Stepwise Edits to a Minibinder Against Bacterial Type III Pantothenate Kinase

Target, type III pantothenate kinase from bacteria (possibly one domain of it): MKYRNPLEVGADRIANSIAATHQFPDTPLIIIDFGTATTFCVLDARKNYLGGAILPGLRLSMETLSNNTAKLPPVDLVRMNEVVGRSTVESIQSGLYYGALGAAREIVTRIKQGILANQNPLVLATGGFAPLFQKENLYDHLLSDLVLHGVRIAMSMQKGKLTN
Starting binder, a minibinder of 79 residues: SNELRRLFLSYLDSAEDLLDDEEFRDDPRYRRFARRMRRAIDDARREIRRRGESGFDFDFYDRYESRKKDDVRDFFAEQ

The binder sits on a surface built mainly from target helices and loops. Hydrophobic patches form around L77, F129, P131 and L132 and around L148, V151 and M155. Charge is split: D12, D33 and D145 are acidic, while R59, R79, R152 and K159 are basic. In the starting design, helix 1 of the binder lays L4, L7, F8 and Y11 along the target's L77, G127 to F129 and P131 to L132. Helix 2 places F33 on L148 and V151. Helix 3 brings Y61 to G128, K68 to D145, and V72, F75 and F76 to the helical patch. Every structure here, and every change in binding, comes from computation and not from experiment. Each round is compared with the incumbent, the best design so far.

The first round combines S1K, R29W, F75L and F76I. In the incumbent, S1, in the N-terminal loop, makes a backbone hydrogen bond to the target's D76, and R29, in helix 2, hydrogen-bonds to Q158. In helix 3, F75 covers V151 and M155, and F76 covers A15, I18 and A154. The edited design is predicted to bind far worse, so the incumbent stands. K1 only grazes D76 and V78, W29 finds no lasting partner, L75 keeps M155 alone, and I76 meets A11 instead of its former neighbors. A likely contributor is the smaller side chain at 76, which leaves I18 and A154 uncovered.

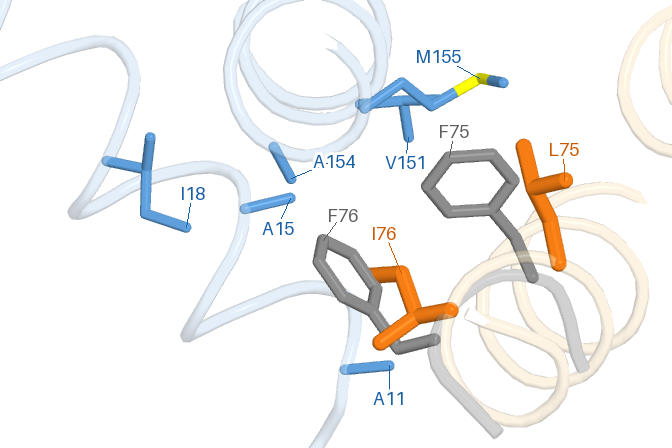
Close-up of F76I and F75L with the target's A11, A15, I18, V151, A154 and M155; the old side chains are gray, the new ones orange and the target's residues blue. In every panel, a dashed line is a polar contact in that particular model; some don't hold up in repeat predictions, and the text doesn't count them.

The next round tests Y11R, F33L and E65D. Y11, in helix 1, lies against the target's G127, G128 and D145; F33, in helix 2, covers L148 and V151; E65, in helix 3, is at the edge of T36. Predicted affinity falls, and the edits are dropped. R11 gains a salt bridge with D145 and a hydrogen bond to S144, L33 keeps only V151, and D65 comes close to D33, which has the same charge. The new salt bridge evidently does not make up for the other changes, perhaps because the aromatic surface at 11 is gone.

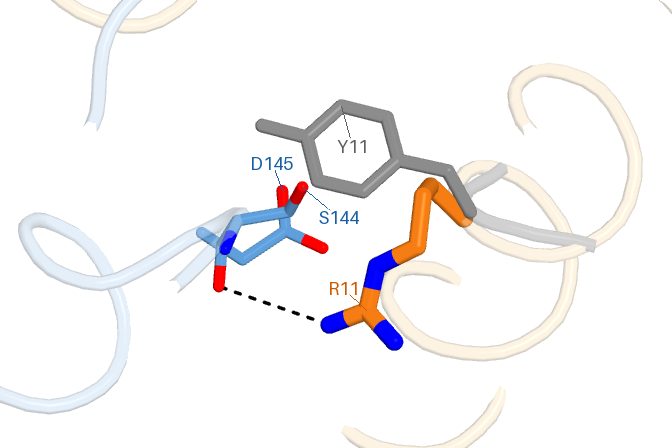
Close-up of Y11R with the target's S144 and D145, the old binder laid onto the new pose.

Position 11 changes again in a round of Y11M, E23D and F58L. Y11 still lies against G127, G128 and D145; E23, in the loop after helix 1, has no steady partner; F58, in the loop before helix 3, rests on R59 and M62. The combination is predicted to be strongly deleterious, and the incumbent is kept. M11 merely skims its surroundings, D23 remains without a partner, and L58 covers R59, L77 and F129. Since L58 finds good hydrophobic neighbors, the loss of the aromatic ring at 11 is the more plausible weakness, though the edits were not separated.

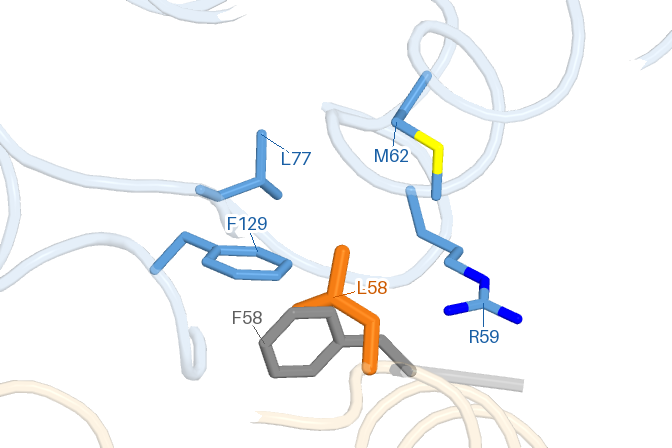
Close-up of F58L with the target's R59, M62, L77 and F129.

Another round brings L18Q, F58P and K68R. L18, in helix 1, touches the target's H149; F58 again rests on R59 and M62; K68, in helix 3, pairs its charge with D145 and lies along V147. This design is predicted to bind better and becomes the incumbent, with all its edits carried forward. Q18 makes a backbone hydrogen bond to R152, P58 covers R59, L77 and F129, and R68 keeps the salt bridge while extending over L148. Arginine preserves the positive charge facing D145, which may help, but no single edit can claim the gain. P58 touches the same residues L58 did, so contacts alone do not explain their different fates.

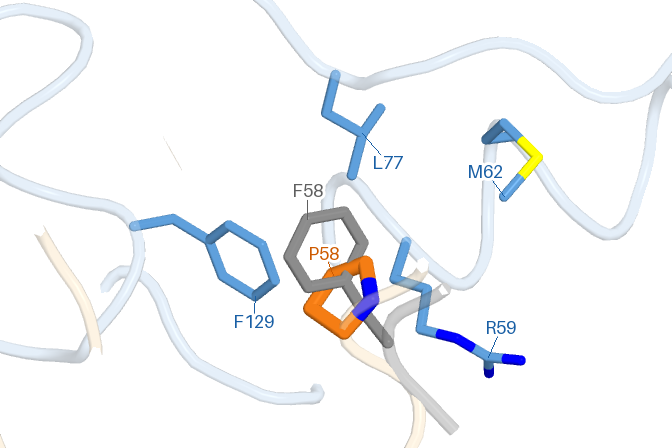
Close-up of F58P with the target's R59, M62, L77 and F129.

The following round joins E3Q, F33W, D59Y and R73L. E3, in helix 1, forms a salt bridge with the target's R79; F33 covers L148 and V151; D59, at the start of helix 3, lies on R59; R73, later in that helix, brushes A11. Predicted affinity falls sharply, and the edits are discarded. Q3 loses the charge pairing, L73 settles on A11, and both W33 and Y59 keep the contacts of the residues they replace. The edited positions therefore explain little of so large a drop. Elsewhere, D57 of the binder loses its salt bridge with R59, which may contribute.

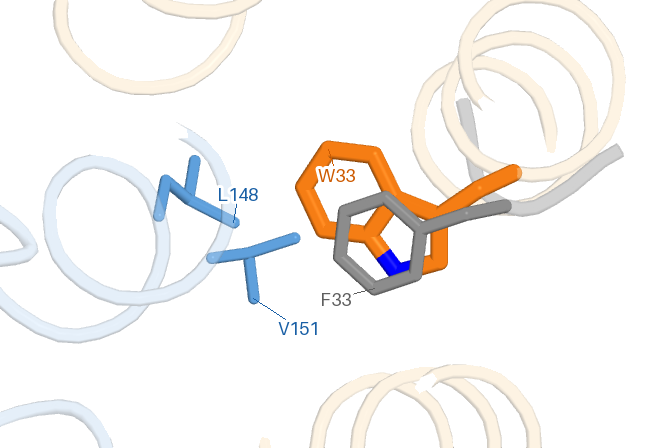
Close-up of F33W with the target's L148 and V151.

E3P, D71A and Q79S come next. E3 pairs with R79; D71, in helix 3, has no steady partner; Q79, at the C-terminal end, only grazes Q158. The set is predicted to be neutral, and the incumbent is retained. P3 loses contact with the target, A71 is as unengaged as D71 was, and S79 still grazes Q158. The salt bridge from E3 may thus be worth little in this setting, unless its loss is offset by small gains elsewhere.

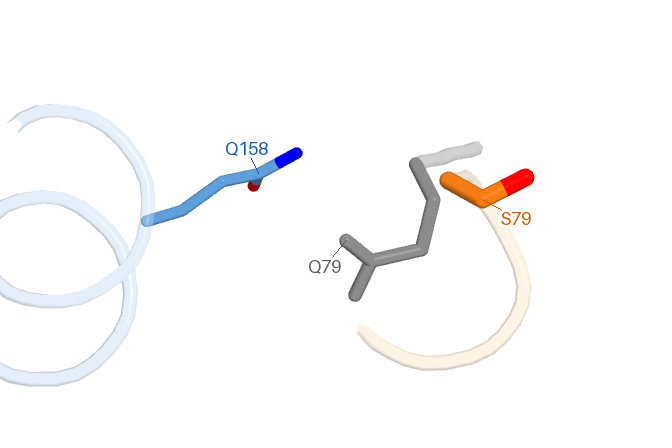
Close-up of Q79S with the target's Q158.

A round of Y11F, A15S, E23D and D27E follows. Y11 lies against G127, G128, S144 and D145 and hydrogen-bonds to D145. A15, one turn further along helix 1, skims D145 and L148. E23 is unengaged, and D27, in the loop before helix 2, sits on M155 and forms a salt bridge with K159. The result is predicted to be beneficial, and the whole set passes into a new incumbent. F11 gives up the hydrogen bond but stays on G127, G128 and D145; S15 now hydrogen-bonds to D145; D23 grazes K161; E27 keeps both of its predecessor's contacts. One reading is that the polar S15 satisfies D145 while F11 supplies the aromatic surface, but the edits arrived together.

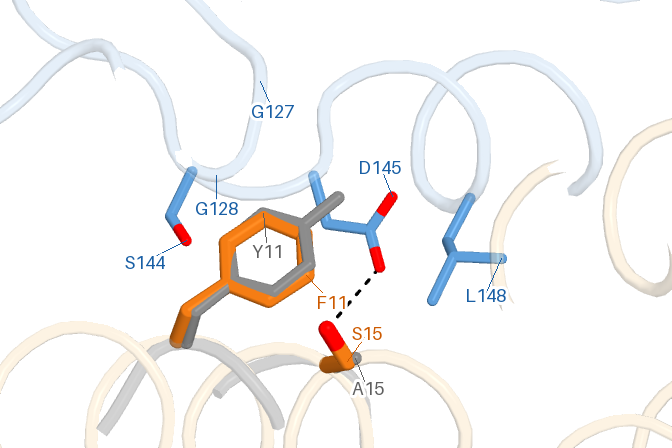
Close-up of Y11F and A15S with the target's G127, G128, S144, D145 and L148.

Next are F8Y, D21E and Y61L. F8, in helix 1, covers G128 and F129. D21, in the loop after that helix, forms a salt bridge with R152. Y61, in helix 3, rests on G35 and G128 and hydrogen-bonds to the backbone of G128. The design is predicted to bind far worse and is set aside. Y8 takes up a hydrogen bond to the backbone of G128, E21 loses R152, L61 moves to F129, and F11 slides from the glycines to P131. Leucine cannot replace the hydrogen bond of Y61, a probable part of the cost.

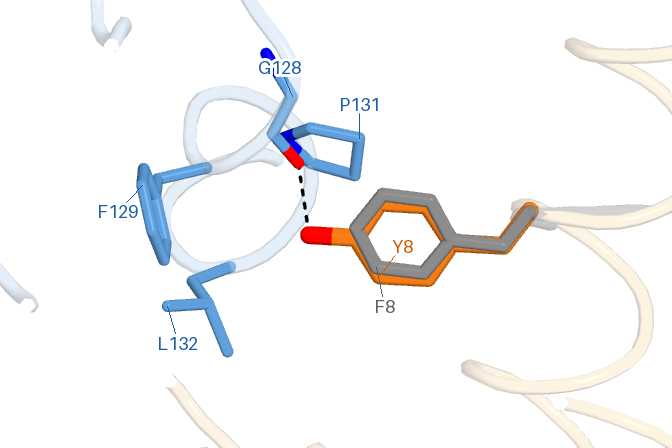
Close-up of F8Y with the target's G128, F129, P131 and L132, the old binder laid onto the new pose.

F8Y returns alongside Y61R and F75Y. F8 covers G128 and F129, Y61 holds G35 and G128 as before, and F75 covers V151 and M155. Once more the prediction is strongly deleterious, and the incumbent does not change. Y8 keeps G128 but leaves F129, R61 lies on G128 and F129 without the former hydrogen bond, and Y75 retains both of its neighbors. The lost hydrogen bond at 61 is again a reasonable suspect, though F8Y is present in both cases.

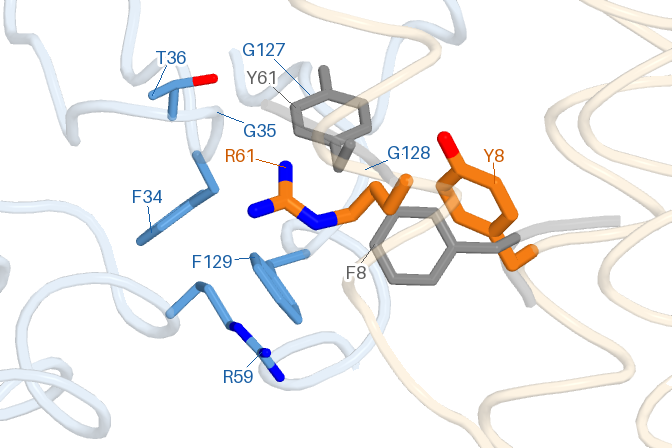
Close-up of Y61R and F8Y with the target's F34, G35, T36, R59, G127, G128 and F129.

The round after that makes F11S, F33V, P58Y and Y64N. F11 lies on G127, G128 and D145; F33 covers L148 and V151; P58 covers R59, L77 and F129; Y64, in helix 3, hydrogen-bonds to D145. Predicted affinity drops heavily, and none of the edits is kept. The model settles on no trustworthy arrangement, so new contacts cannot be read. Serine and valine are much smaller than phenylalanine, and losing that hydrophobic bulk at both positions may be too much at once.

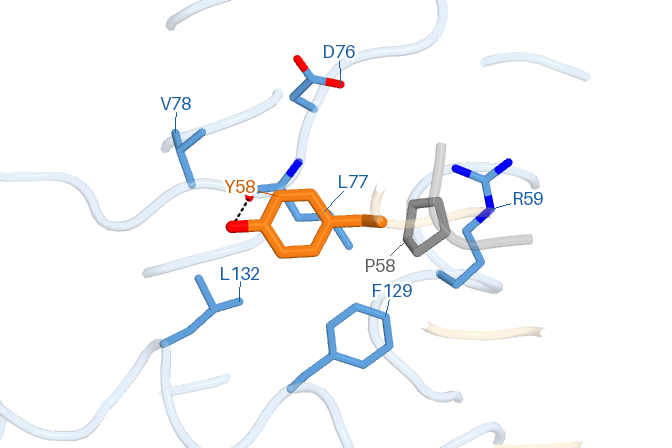
Close-up of P58Y with the target's R59, D76, L77, V78, F129 and L132.

F8M, F24L, P58I and R68N are then combined. F8 covers G128 and F129; F24, in the loop after helix 1, lies on M155, S156 and K159; P58 covers R59, L77 and F129; R68 pairs with D145 and lies along V147 and L148. This too is predicted to bind far worse, leaving the incumbent in place. The binder shifts on the target. M8 loses its steady contacts, L24 moves to R152 and M155, I58 spreads over L77, F129, P131 and neighbors, and N68 keeps only a hydrogen bond to D145. Asparagine has no charge to pair with D145, which could be one cause.

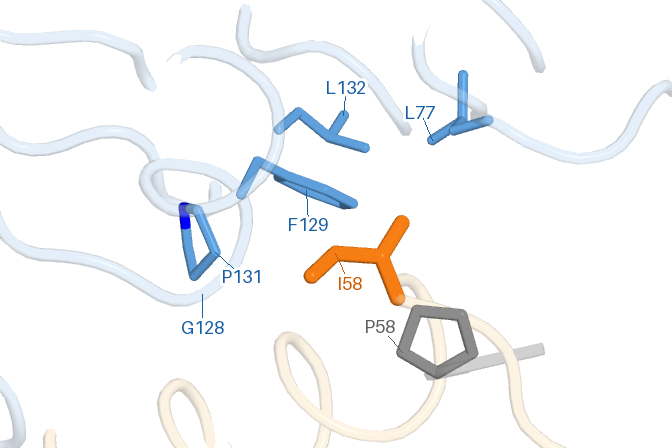
Close-up of P58I with the target's L77, G128, F129, P131 and L132, the old binder laid onto the new pose.

S1T, L19N, E65R and R73N form the next round. S1 grazes D76 and V78; L19, in helix 1, rests on L148; E65 hydrogen-bonds to T36, though it sits near the like-charged D33; R73 brushes A11. The set is predicted to be strongly deleterious and goes no further. No dependable pose emerges. An arginine at 65 might be expected to suit D33, so charge alone does not account for the result; the lost hydrogen bonds to T36 may matter more.

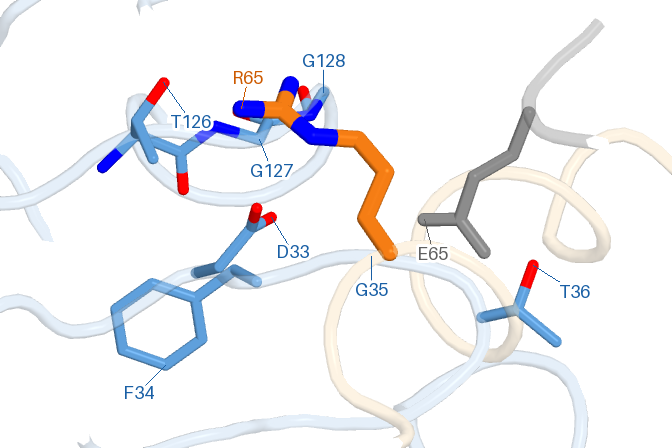
Close-up of E65R with the target's D33, F34, G35, T36, T126, G127 and G128, the variant laid onto the earlier design's pose.

The edits now are L4V, F11P, S15A and E27K. L4, in helix 1, covers L132; F11 lies on G127, G128 and D145; S15 hydrogen-bonds to D145; E27 sits on M155 and pairs with K159. Predicted affinity falls by a wide margin, and the incumbent survives. V4 loses its steady contact, P11 only brushes S144 and D145, A15 stays near D145 without the hydrogen bond, and K27 keeps M155 alone. Placing a lysine near K159 replaces attraction with repulsion, a likely penalty among several.

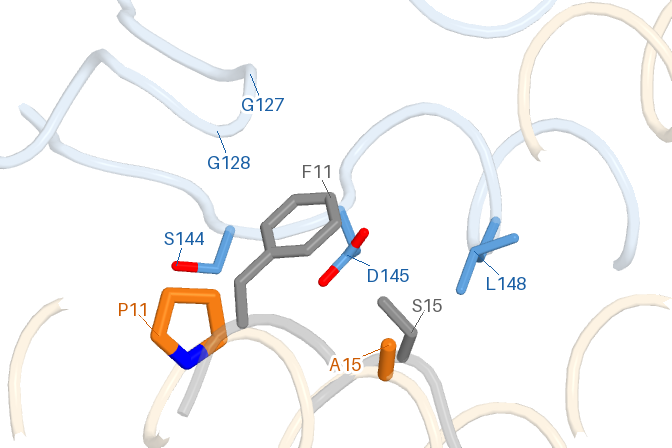
Close-up of F11P and S15A with the target's G127, G128, S144, D145 and L148.

A further round tries Q18R, R29Y, G55L and F56N. Q18 hydrogen-bonds to the backbone of S144 and H149; R29 hydrogen-bonds to Q158; G55 and F56, in the loop before helix 3, meet D76, F56 through its own backbone. Predicted binding is about the same, so the incumbent remains. R18 keeps the S144 backbone and lies over L148 and H149, Y29 loses Q158, L55 still skims D76, and N56 keeps its backbone hydrogen bond. That bond does not depend on the side chain, which may be why F56N is tolerated.

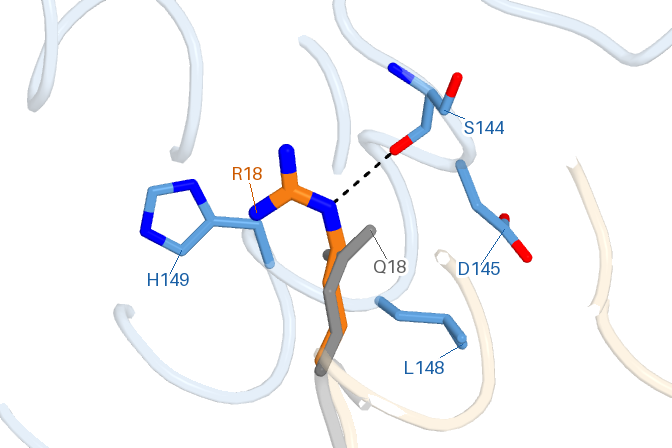
Close-up of Q18R with the target's S144, D145, L148 and H149.

E27K reappears with Y30F and V72R. E27 sits on M155 and pairs with K159; Y30, in helix 2, lies on V151 and R152; V72, in helix 3, fits against A11 and V151. The trio is predicted to bind far worse and is rejected. Its pose is too uncertain to yield contacts. Besides the charge reversal near K159, a charged arginine would replace valine beside the nonpolar A11 and V151, a poor match in polarity.

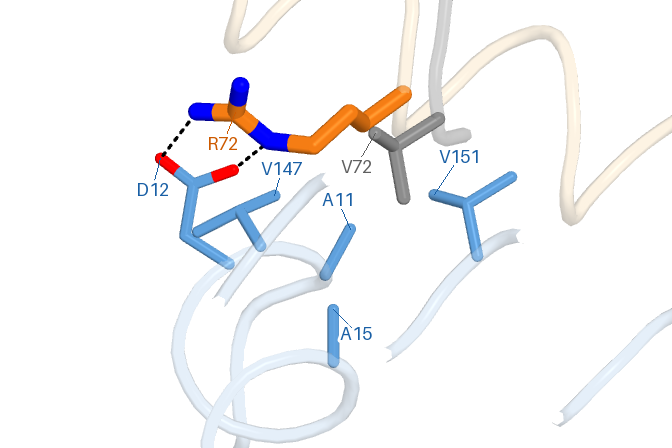
Close-up of V72R with the target's A11, D12, A15, V147 and V151.

The next round introduces L7I, F24L, K69S and F75V. L7, in helix 1, touches P131; F24 lies on M155, S156 and K159; K69, in helix 3, grazes D12; F75 covers V151 and M155. Predicted affinity rises, and the edits enter the incumbent. I7 reaches both P131 and L132, L24 rests on R152 and M155, S69 hydrogen-bonds to D12, and V75 holds the same neighbors as F75. The replacements at 7, 24 and 75 all stay hydrophobic, which fits their surroundings, but the gain cannot be divided among them.

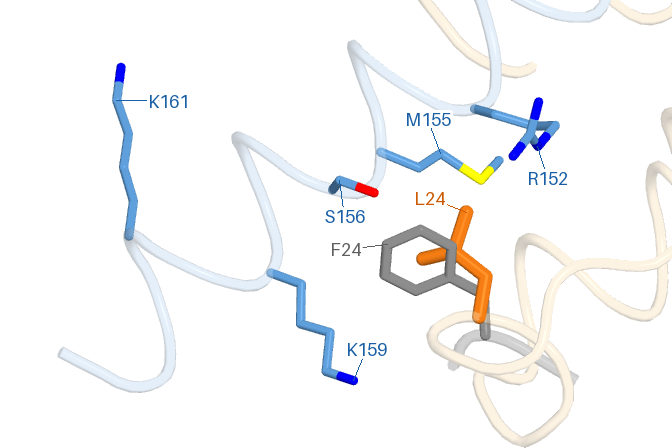
Close-up of F24L with the target's R152, M155, S156, K159 and K161.

The incumbent at this point is the best design of the run, predicted to bind far better than the starting one: SNELRRIFLSFLDSSEDQLDDEDLRDEPRYRRFARRMRRAIDDARREIRRRGESGFDPDFYDRYESRRSDDVRDVFAEQ

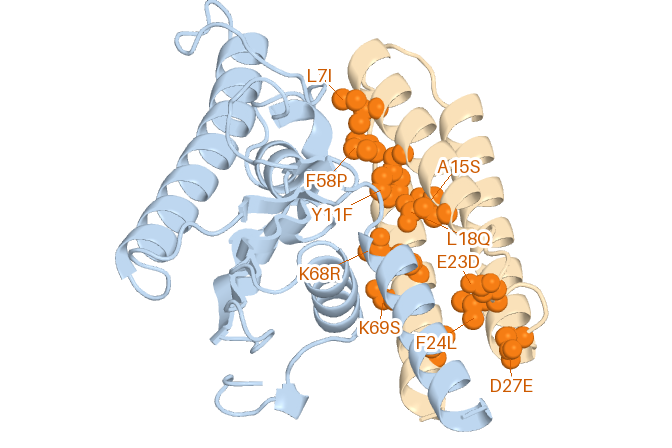
The whole final complex, with the target in pale blue, the binder in pale orange and the side chains that differ from the start as orange spheres.

Taken together, the predictions favor a binder that matches hydrophobic patches with hydrophobic side chains and places charge only where the target offers its opposite. Because edits were always grouped, these lessons are tendencies, not isolated effects.

Along helix 1, position 11 favors an aromatic residue against G127, G128 and D145: arginine, methionine, serine and proline all appear in losing sets, while phenylalanine arrives in a winning one. F8 also seems worth keeping, as tyrosine and methionine fare badly there, always in company. Positions 4 and 7 face the patch around F129, P131 and L132 and suit leucine or isoleucine. A small polar serine at 15 can serve D145, and position 18 accepts glutamine or arginine.

In helix 2, F33 over L148 and V151 is the safest choice, since leucine, valine and tryptophan all sit in losing designs. In helix 3, Y61 combines an aromatic face with a hydrogen bond to G128's backbone, and E65 serves T36. Position 68 wants a positive charge for D145, with arginine favored. V72 and position 75 belong to the hydrophobic patch around V151; valine does well at 75, while leucine and tyrosine there appear only in losing sets.

In the loops, position 27 calls for an acid facing K159, and lysine is best avoided. Proline at 58 is favored over the larger alternatives, for reasons the contacts leave open. Position 24 is ambiguous, because leucine appears in both a losing and a winning set. The contacts from E3 to R79 and from R29 to Q158 look dispensable, since each is lost in a round predicted to be neutral.